# Tuning a nanobody against a Clostridium HugZ family protein

The target is a HugZ family protein from Clostridium, or possibly one domain of it. The binding site combines the helix at its N-terminus with a neighbouring surface of beta strands, and our binder is a nanobody of 124 residues. Nothing here was measured in a lab: every structure and every effect on binding is a computational prediction.

Target sequence: MENLIKNNKTLIISSLDKENNAKISYSPFVYMNNKLYIYISKVAEHYNNILNNGNISVMIIEDEKDAKVTFARNRVSFTGKATRIEDDEEIFSEFSKKQGENIMNMLRKMDFNIFEIVIEKGRYVEGFGKAFDIRNENNELILEHVKLDKNHSN

Starting nanobody: QVQLVESGGGLVQTGDSLRLSCAASGRTGSLSIMGWFRQAPGKERELVAAIIIDINVLYYADFAKGRFTISRDNAKNMLYLRMSSLKPEDTAVYYCAAGVEGKSLGNMKNADYWGQGTQVTVSS

The two are predicted to dock like this:
Amino acid sequence: MENLIKNNKTLIISSLDKENNAKISYSPFVYMNNKLYIYISKVAEHYNNILNNGNISVMIIEDEKDAKVTFARNRVSFTGKATRIEDDEEIFSEFSKKQGENIMNMLRKMDFNIFEIVIEKGRYVEGFGKAFDIRNENNELILEHVKLDKNHSN
Amino acid sequence: QVQLVESGGGLVQTGDSLRLSCAASGRTGSLSIMGWFRQAPGKERELVAAIIIDINVLYYADFAKGRFTISRDNAKNMLYLRMSSLKPEDTAVYYCAAGVEGKSLGNMKNADYWGQGTQVTVSS
Repeated sequence: MENLIKNNKTLIISSLDKENNAKISYSPFVYMNNKLYIYISKVAEHYNNILNNGNISVMIIEDEKDAKVTFARNRVSFTGKATRIEDDEEIFSEFSKKQGENIMNMLRKMDFNIFEIVIEKGRYVEGFGKAFDIRNENNELILEHVKLDKNHSN
Repeated sequence: QVQLVESGGGLVQTGDSLRLSCAASGRTGSLSIMGWFRQAPGKERELVAAIIIDINVLYYADFAKGRFTISRDNAKNMLYLRMSSLKPEDTAVYYCAAGVEGKSLGNMKNADYWGQGTQVTVSS
């Protein structure tokens, strides 16, 4: 799980439009204090989707080229509540470390805003047989092993 | 390169609480995961709880949920296990364990570093 968060610069977002249609997008992100932060342009469709309905899911997934088995890529998904927040220098410092100072300095001069994602729950999968549910208790993320039987049914 | 020393074990009564400590020394900056294992007589060693250090994500075995709390003091390089509502079946030797980069929750049984263990005995 830690390597997924460290080695990926972007995450995939599922949001709803005004008509409740599912939309897929992606964003630069940072993980900080058991929360996720994304940086979204005001002109992008997902900006308005997330602003109007902050109930979203996100996924961080191992690149296909790095996977030992393409059908068993390591991945983590989170369901959470996204809210737009004011600019914050500590959060930008983390973005600059992860994405690069020059790129972040350029983006800050444009029409971008930070969204804070409070994680409600998630799921981490490692290979075929190792799955964990993720709970949030008082801003502590707790993994719980999911026992999969051989029939995948139950 | 890393030494782990457990303390805080002992004899207690059913329903009591106990806090185990694990002091980590040496090249602790290389550690990515820490946790507690236990081994009862005649049984296999089993994972009790773990912390993924850099992202501060916790894990608890089913038997530990709601009764045990794992925590870490970064400044002191200490790992703790607070055990409450202890039962006779919690009687075991408790081991502190740590892994470097590449170790995960799924392969924690093969952790890079182990303490010597501390005995916990819960009487009726």

Residues are numbered sequentially along each chain, not by an antibody scheme. The nanobody's CDR2 loop makes most of the starting contacts, lying against the target's helix and pairing its backbone with the strand at target Leu141 and Leu143. Each mutant is built on, and compared with, the best design so far, which we call the baseline.

Mutant 1. Glutamate in place of both Asn56 and Val57, with phenylalanine in place of Tyr59, is predicted to destabilize the complex severely. The model finds no reliable way to seat this nanobody. In the baseline, Asn56 only grazes the target, but Val57 nestles against target Met1, Leu141 and Leu143, and Tyr59 rests on Phe132 and Leu143. A charge in that oily patch at 57 is a plausible culprit, though the three substitutions cannot be separated.

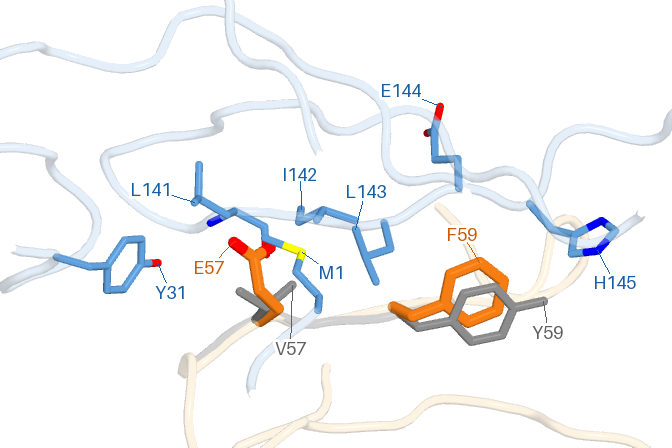
Glu57 and Phe59 laid onto the earlier design's pose near target Met1, Leu141 and Leu143, with old side chains gray, new ones orange and target residues blue. Each close-up shows one of several predicted models, with close polar atoms joined by dashes; some don't hold up in repeat predictions, and the text doesn't count them.

Mutant 2. With phenylalanine in place of Ile55, the nanobody is expected to bind far worse, and no trustworthy pose emerges. Ile55 fits among target Met1, Glu2, Ile5 and Tyr31 while its backbone hydrogen-bonds to Tyr31. Phenylalanine is also hydrophobic, so the trouble is probably the size or shape of its flat ring.

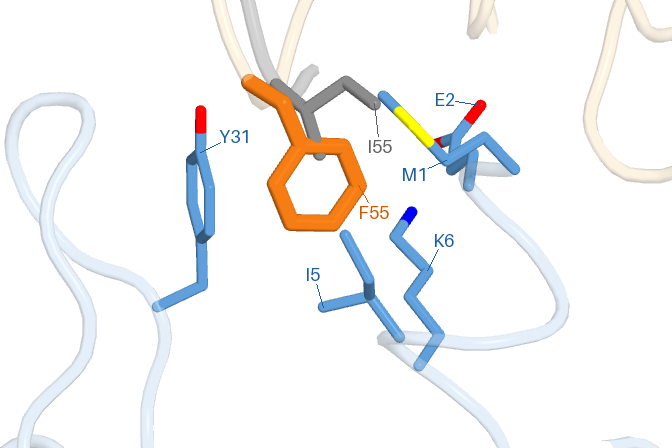
Phenylalanine in place of Ile55, with target Met1, Glu2, Ile5, Lys6 and Tyr31.

Mutant 3. Alanine in place of Ile55 sharply reduces predicted affinity, again leaving the placement unresolved. A lone methyl group presumably cannot fill the space that isoleucine occupies between the target's helix and Tyr31. Going smaller fares as poorly as going larger.

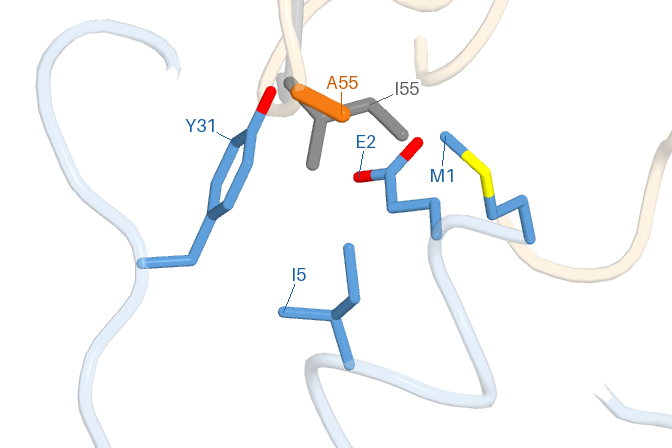
Alanine in place of Ile55, with target Met1, Glu2, Ile5 and Tyr31.

Mutant 4. Glutamate in place of Asp54 brings no real gain or loss in the model. Aspartate sits against target Glu2, one negative charge beside another, and glutamate does the same. Lengthening the side chain leaves the mismatch as it was.

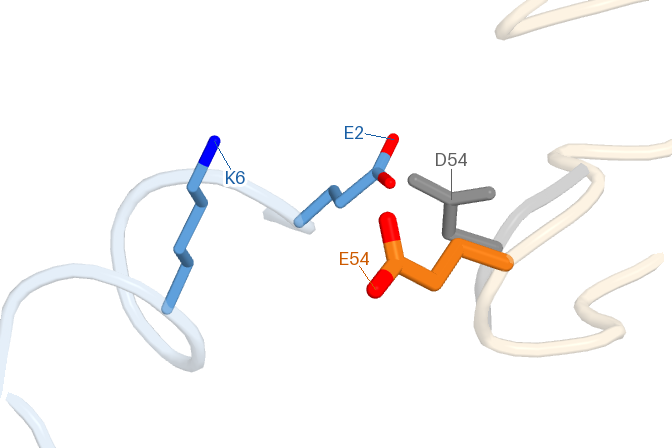
Glutamate in place of Asp54, near target Glu2 and Lys6.

Mutant 5. For lysine in place of Ile52, the predicted call is reduced binding. Isoleucine leans on target Glu2, and lysine keeps that contact and adds a salt bridge. However, the binder's Ile55 loses touch with target Met1 and Ile5. The new charge pair seems not to repay the disturbed packing nearby.

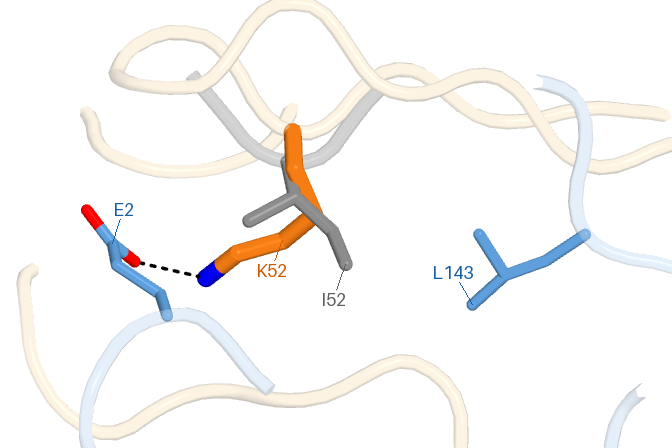
Lysine in place of Ile52, with target Glu2 and Leu143.

Mutant 6. Putting threonine in place of Ile55 should make binding much weaker, according to the model, which cannot settle on a pose. Threonine branches as isoleucine does, but it is shorter and carries a hydroxyl. Branching alone is apparently not enough beside target Met1, Ile5 and Tyr31.

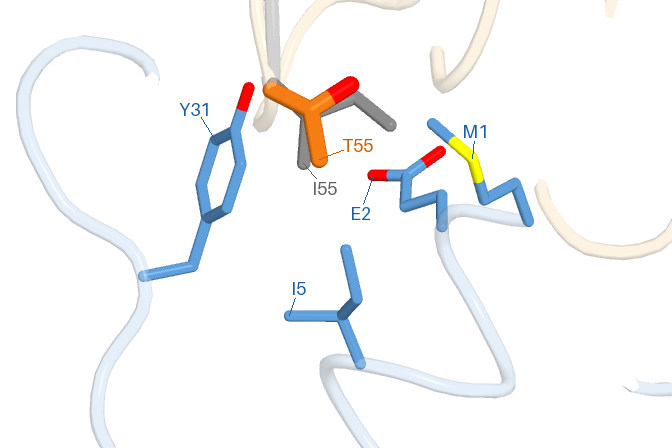
Threonine in place of Ile55, with target Met1, Glu2, Ile5 and Tyr31.

Mutant 7. Tyrosine in place of Asn56 leaves the modelled stability of the complex essentially unchanged. Both side chains only brush target Asn34 and Leu141. There seems to be room for a ring here, but this one finds nothing to grip.

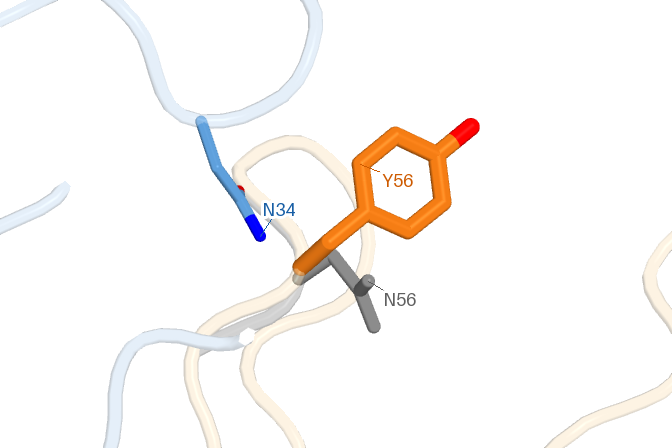
Tyrosine in place of Asn56, beside target Asn34.

Mutant 8. With arginine in place of Asp54, the nanobody is predicted to bind about the same. Reversing the charge turns the mismatch with target Glu2 into a salt bridge, but it also brings a positive charge close to target Lys6. The two effects may cancel. We are still on the starting design.

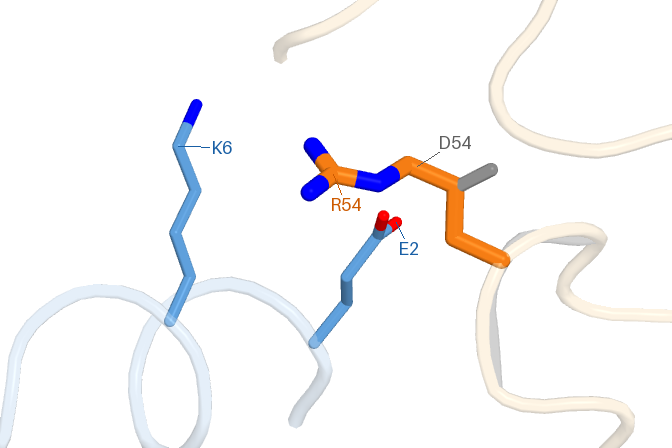
Arginine in place of Asp54, with target Glu2 and Lys6.

Mutant 9. Glutamate in place of Tyr59, together with glutamine in place of Asn107, lowers the computed affinity. Tyrosine lies on target Phe132 and Leu143, whereas glutamate hardly reaches them. Position 107 goes from a glancing touch on target Lys130 to no lasting contact. Losing the ring's hydrophobic packing is the likelier cause, although it is not tested alone.

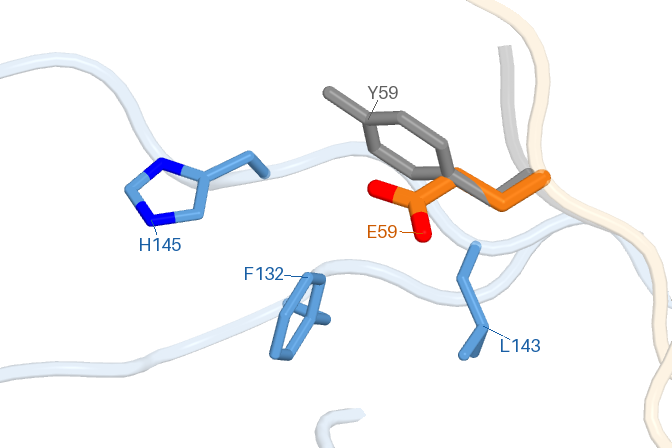
Glutamate in place of Tyr59, with target Phe132, Leu143 and His145.

Mutant 10. Threonine in place of Gly106 is predicted to bind the target better, and it becomes the baseline. This CDR3 glycine merely skims target Lys130. Threonine hydrogen-bonds to target Glu126 and fits against Glu126, Lys130 and Phe132. With both a hydroxyl and a methyl group, it seems well suited to a surface that is part charged and part aromatic.

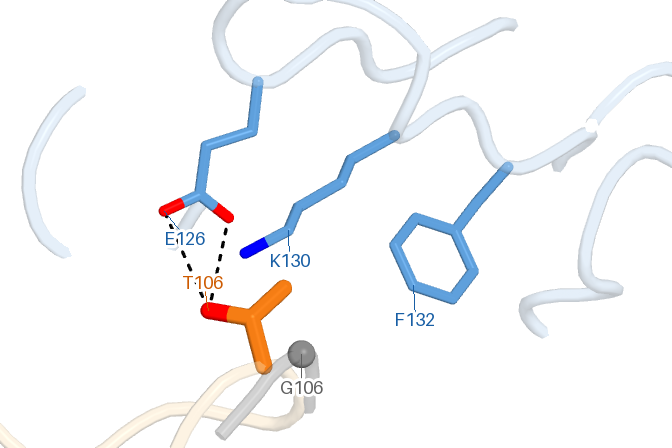
Threonine in place of Gly106, with target Glu126, Lys130 and Phe132.

Mutant 11. For tyrosine in place of Ile52 and histidine in place of Ile55, the forecast is weaker binding. Tyrosine touches target Glu2 just as isoleucine does. Histidine stays against Glu2 and Tyr31 but gives up the contact with target Ile5 and the backbone hydrogen bond to Tyr31. That fits the earlier sensitivity of position 55, though Tyr52 may share the blame.

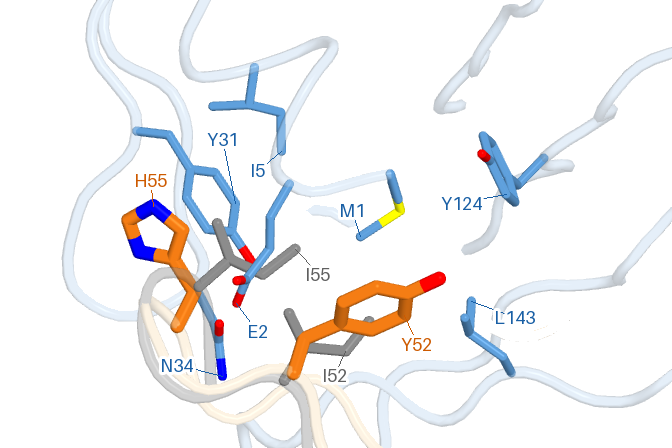
Tyr52 and His55, with target residues including Met1, Glu2, Ile5 and Tyr31.

Mutant 12. Adding arginine in place of Asp54 and valine in place of Leu105 is expected to tighten binding, and both are carried forward. In the Thr106 baseline, Asp54 has no persistent partner, while arginine reaches target Glu2 and forms a salt bridge, this time with no close approach to Lys6. Valine keeps leucine's contact with target Phe132. Arginine alone was neutral in mutant 8, so the gain could come from valine, from the pair, or from arginine's new setting.

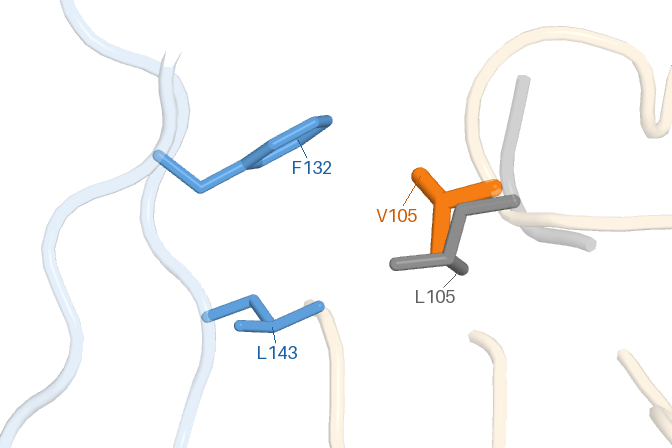
Valine in place of Leu105, with target Phe132 and Leu143.

Mutant 13. Histidine in place of Asn56, alanine in place of Lys103 and threonine in place of Ser104 together stabilize the predicted complex, and all three join the baseline. His56 hydrogen-bonds to target Glu140, which neither asparagine nor tyrosine did. Position 103 still has no steady partner, and 104 still just grazes target Glu126. The binder's Tyr59 also gains packing and a hydrogen bond with target His145. These new contacts could explain the gain, but no single substitution can claim it.

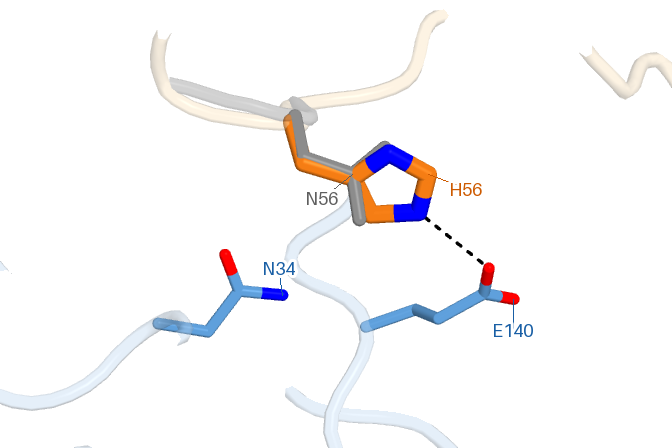
Histidine in place of Asn56, with target Asn34 and Glu140.

Mutant 14. With glutamate in place of Ile55, the modelled interface binds far worse. Glutamate keeps the backbone hydrogen bond and contacts with target Glu2, Ile5 and Tyr31, but it loses Met1 and sets its negative charge beside Glu2. Elsewhere, the binder's Arg54 no longer rests on Glu2, and Tyr59 lets go of His145. A repelled charge in a largely hydrophobic pocket probably unsettles the whole loop.

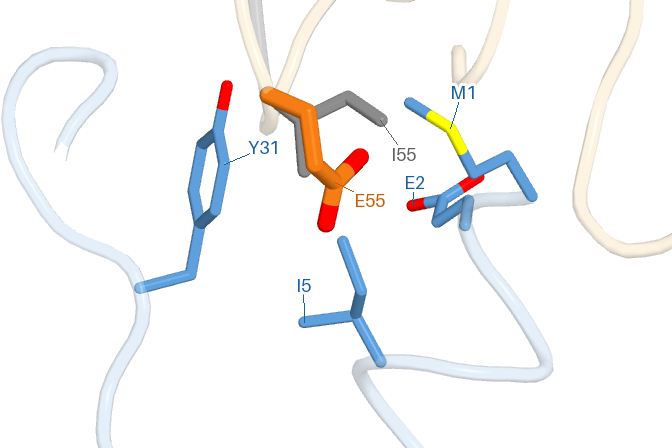
Glutamate in place of Ile55, with target Met1, Glu2, Ile5 and Tyr31.

Mutant 15. Proline in place of Arg54, asparagine in place of Leu58 and threonine in place of Gly102 greatly reduce predicted affinity, leaving no dependable pose. Proline cannot make arginine's salt bridge to target Glu2, and it constrains the backbone next to Ile55. Leu58 normally lies on target Glu140 and Ile142 and pairs its backbone with Leu141 and Leu143, a role a short polar residue may fill poorly. Gly102 only skims target Asn3. Any of the three could contribute.

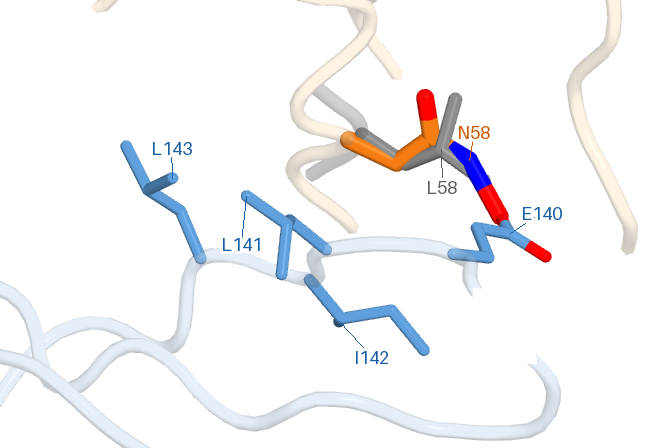
Asparagine in place of Leu58, beside target Glu140, Leu141, Ile142 and Leu143.

Mutant 16. Valine in place of Leu58, isoleucine in place of Tyr59 and aspartate in place of Glu101 are computed to bind much worse, so we drop them. Valine preserves leucine's contacts, including the strand pairing. Isoleucine still meets target Phe132 and Leu143 but loses the packing and hydrogen bond with His145. The shorter aspartate loses Glu101's salt bridge to target Lys6, and the binder's Val105 comes away from Phe132. Mild-looking substitutions seem to add up to a large loss.

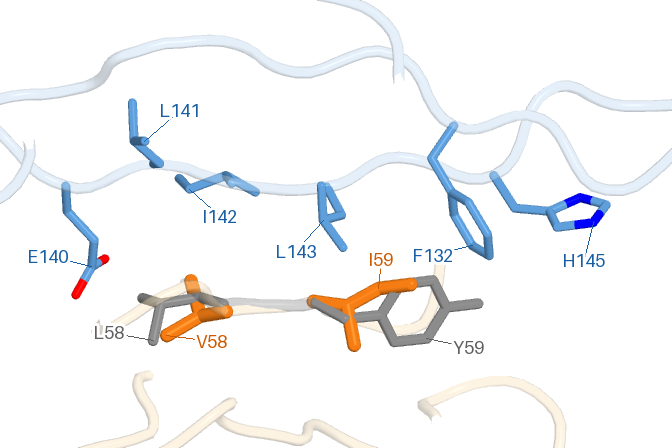
Val58 and Ile59, with target Phe132, the stretch from Glu140 to Leu143, and His145.

Mutant 17. For serine in place of Thr104 and phenylalanine in place of Val105, the prediction is reduced binding. Serine loses a faint touch on target Glu126. Phenylalanine contacts target Leu143 instead of Phe132, and the binder's Tyr59 loses its hydrogen bond to His145. The ring may crowd the patch that Tyr59 uses, although serine's part is not isolated.

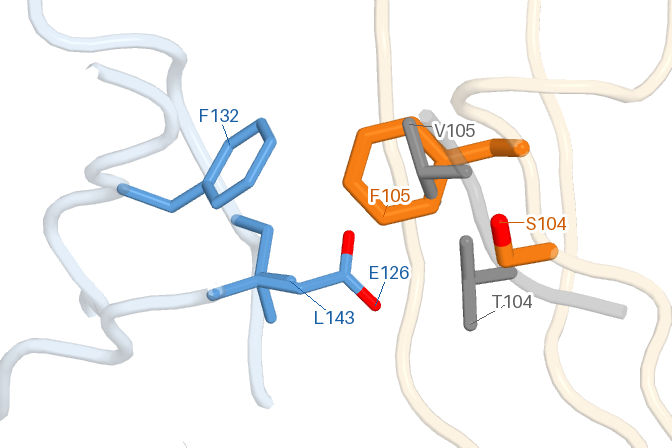
Phe105 and Ser104, with target Glu126, Phe132 and Leu143.

The best design overall is mutant 13, carrying Arg54, His56, Ala103, Thr104, Val105 and Thr106. It is predicted to bind far better than the starting nanobody, with a confidently modelled interface.

Final nanobody: QVQLVESGGGLVQTGDSLRLSCAASGRTGSLSIMGWFRQAPGKERELVAAIIIRIHVLYYADFAKGRFTISRDNAKNMLYLRMSSLKPEDTAVYYCAAGVEGATVTNMKNADYWGQGTQVTVSS

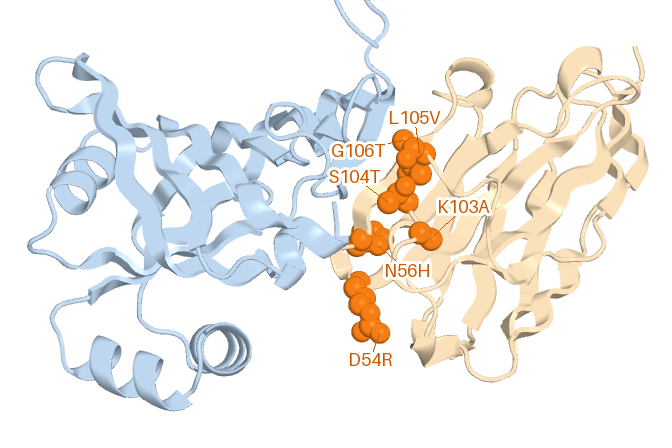
The whole final complex, with the target pale blue, the binder pale orange and the side chains that differ from the start as orange spheres.

So what does this target want? The predictions favor a hydrophobic core in CDR2. Ile55 is the clearest requirement, filling the pocket at target Met1, Ile5 and Tyr31 where every replacement fares worse. Beside it, the best design keeps Val57 on target Leu141 and Leu143, Leu58 paired with that strand, and Tyr59 spanning Phe132, Leu143 and His145, though these three are only ever changed in combination.

Around that core, the predictions favor a small hydrogen-bonding threonine at 106 for target Glu126, the one gain traced to a single substitution. With less certainty, they favor an aliphatic residue at 105 for Phe132, arginine at 54 for Glu2, histidine at 56 for Glu140, and a full-length glutamate at 101 for Lys6. The untested framework residues Asp62 and Lys65 add salt bridges to target Lys147 and Glu144.

They argue against acidic side chains in the core, rings or small residues at 55, and probably a bulky ring at 105. They also warn against a salt bridge that comes at the expense of packing, as lysine's at 52 appears to.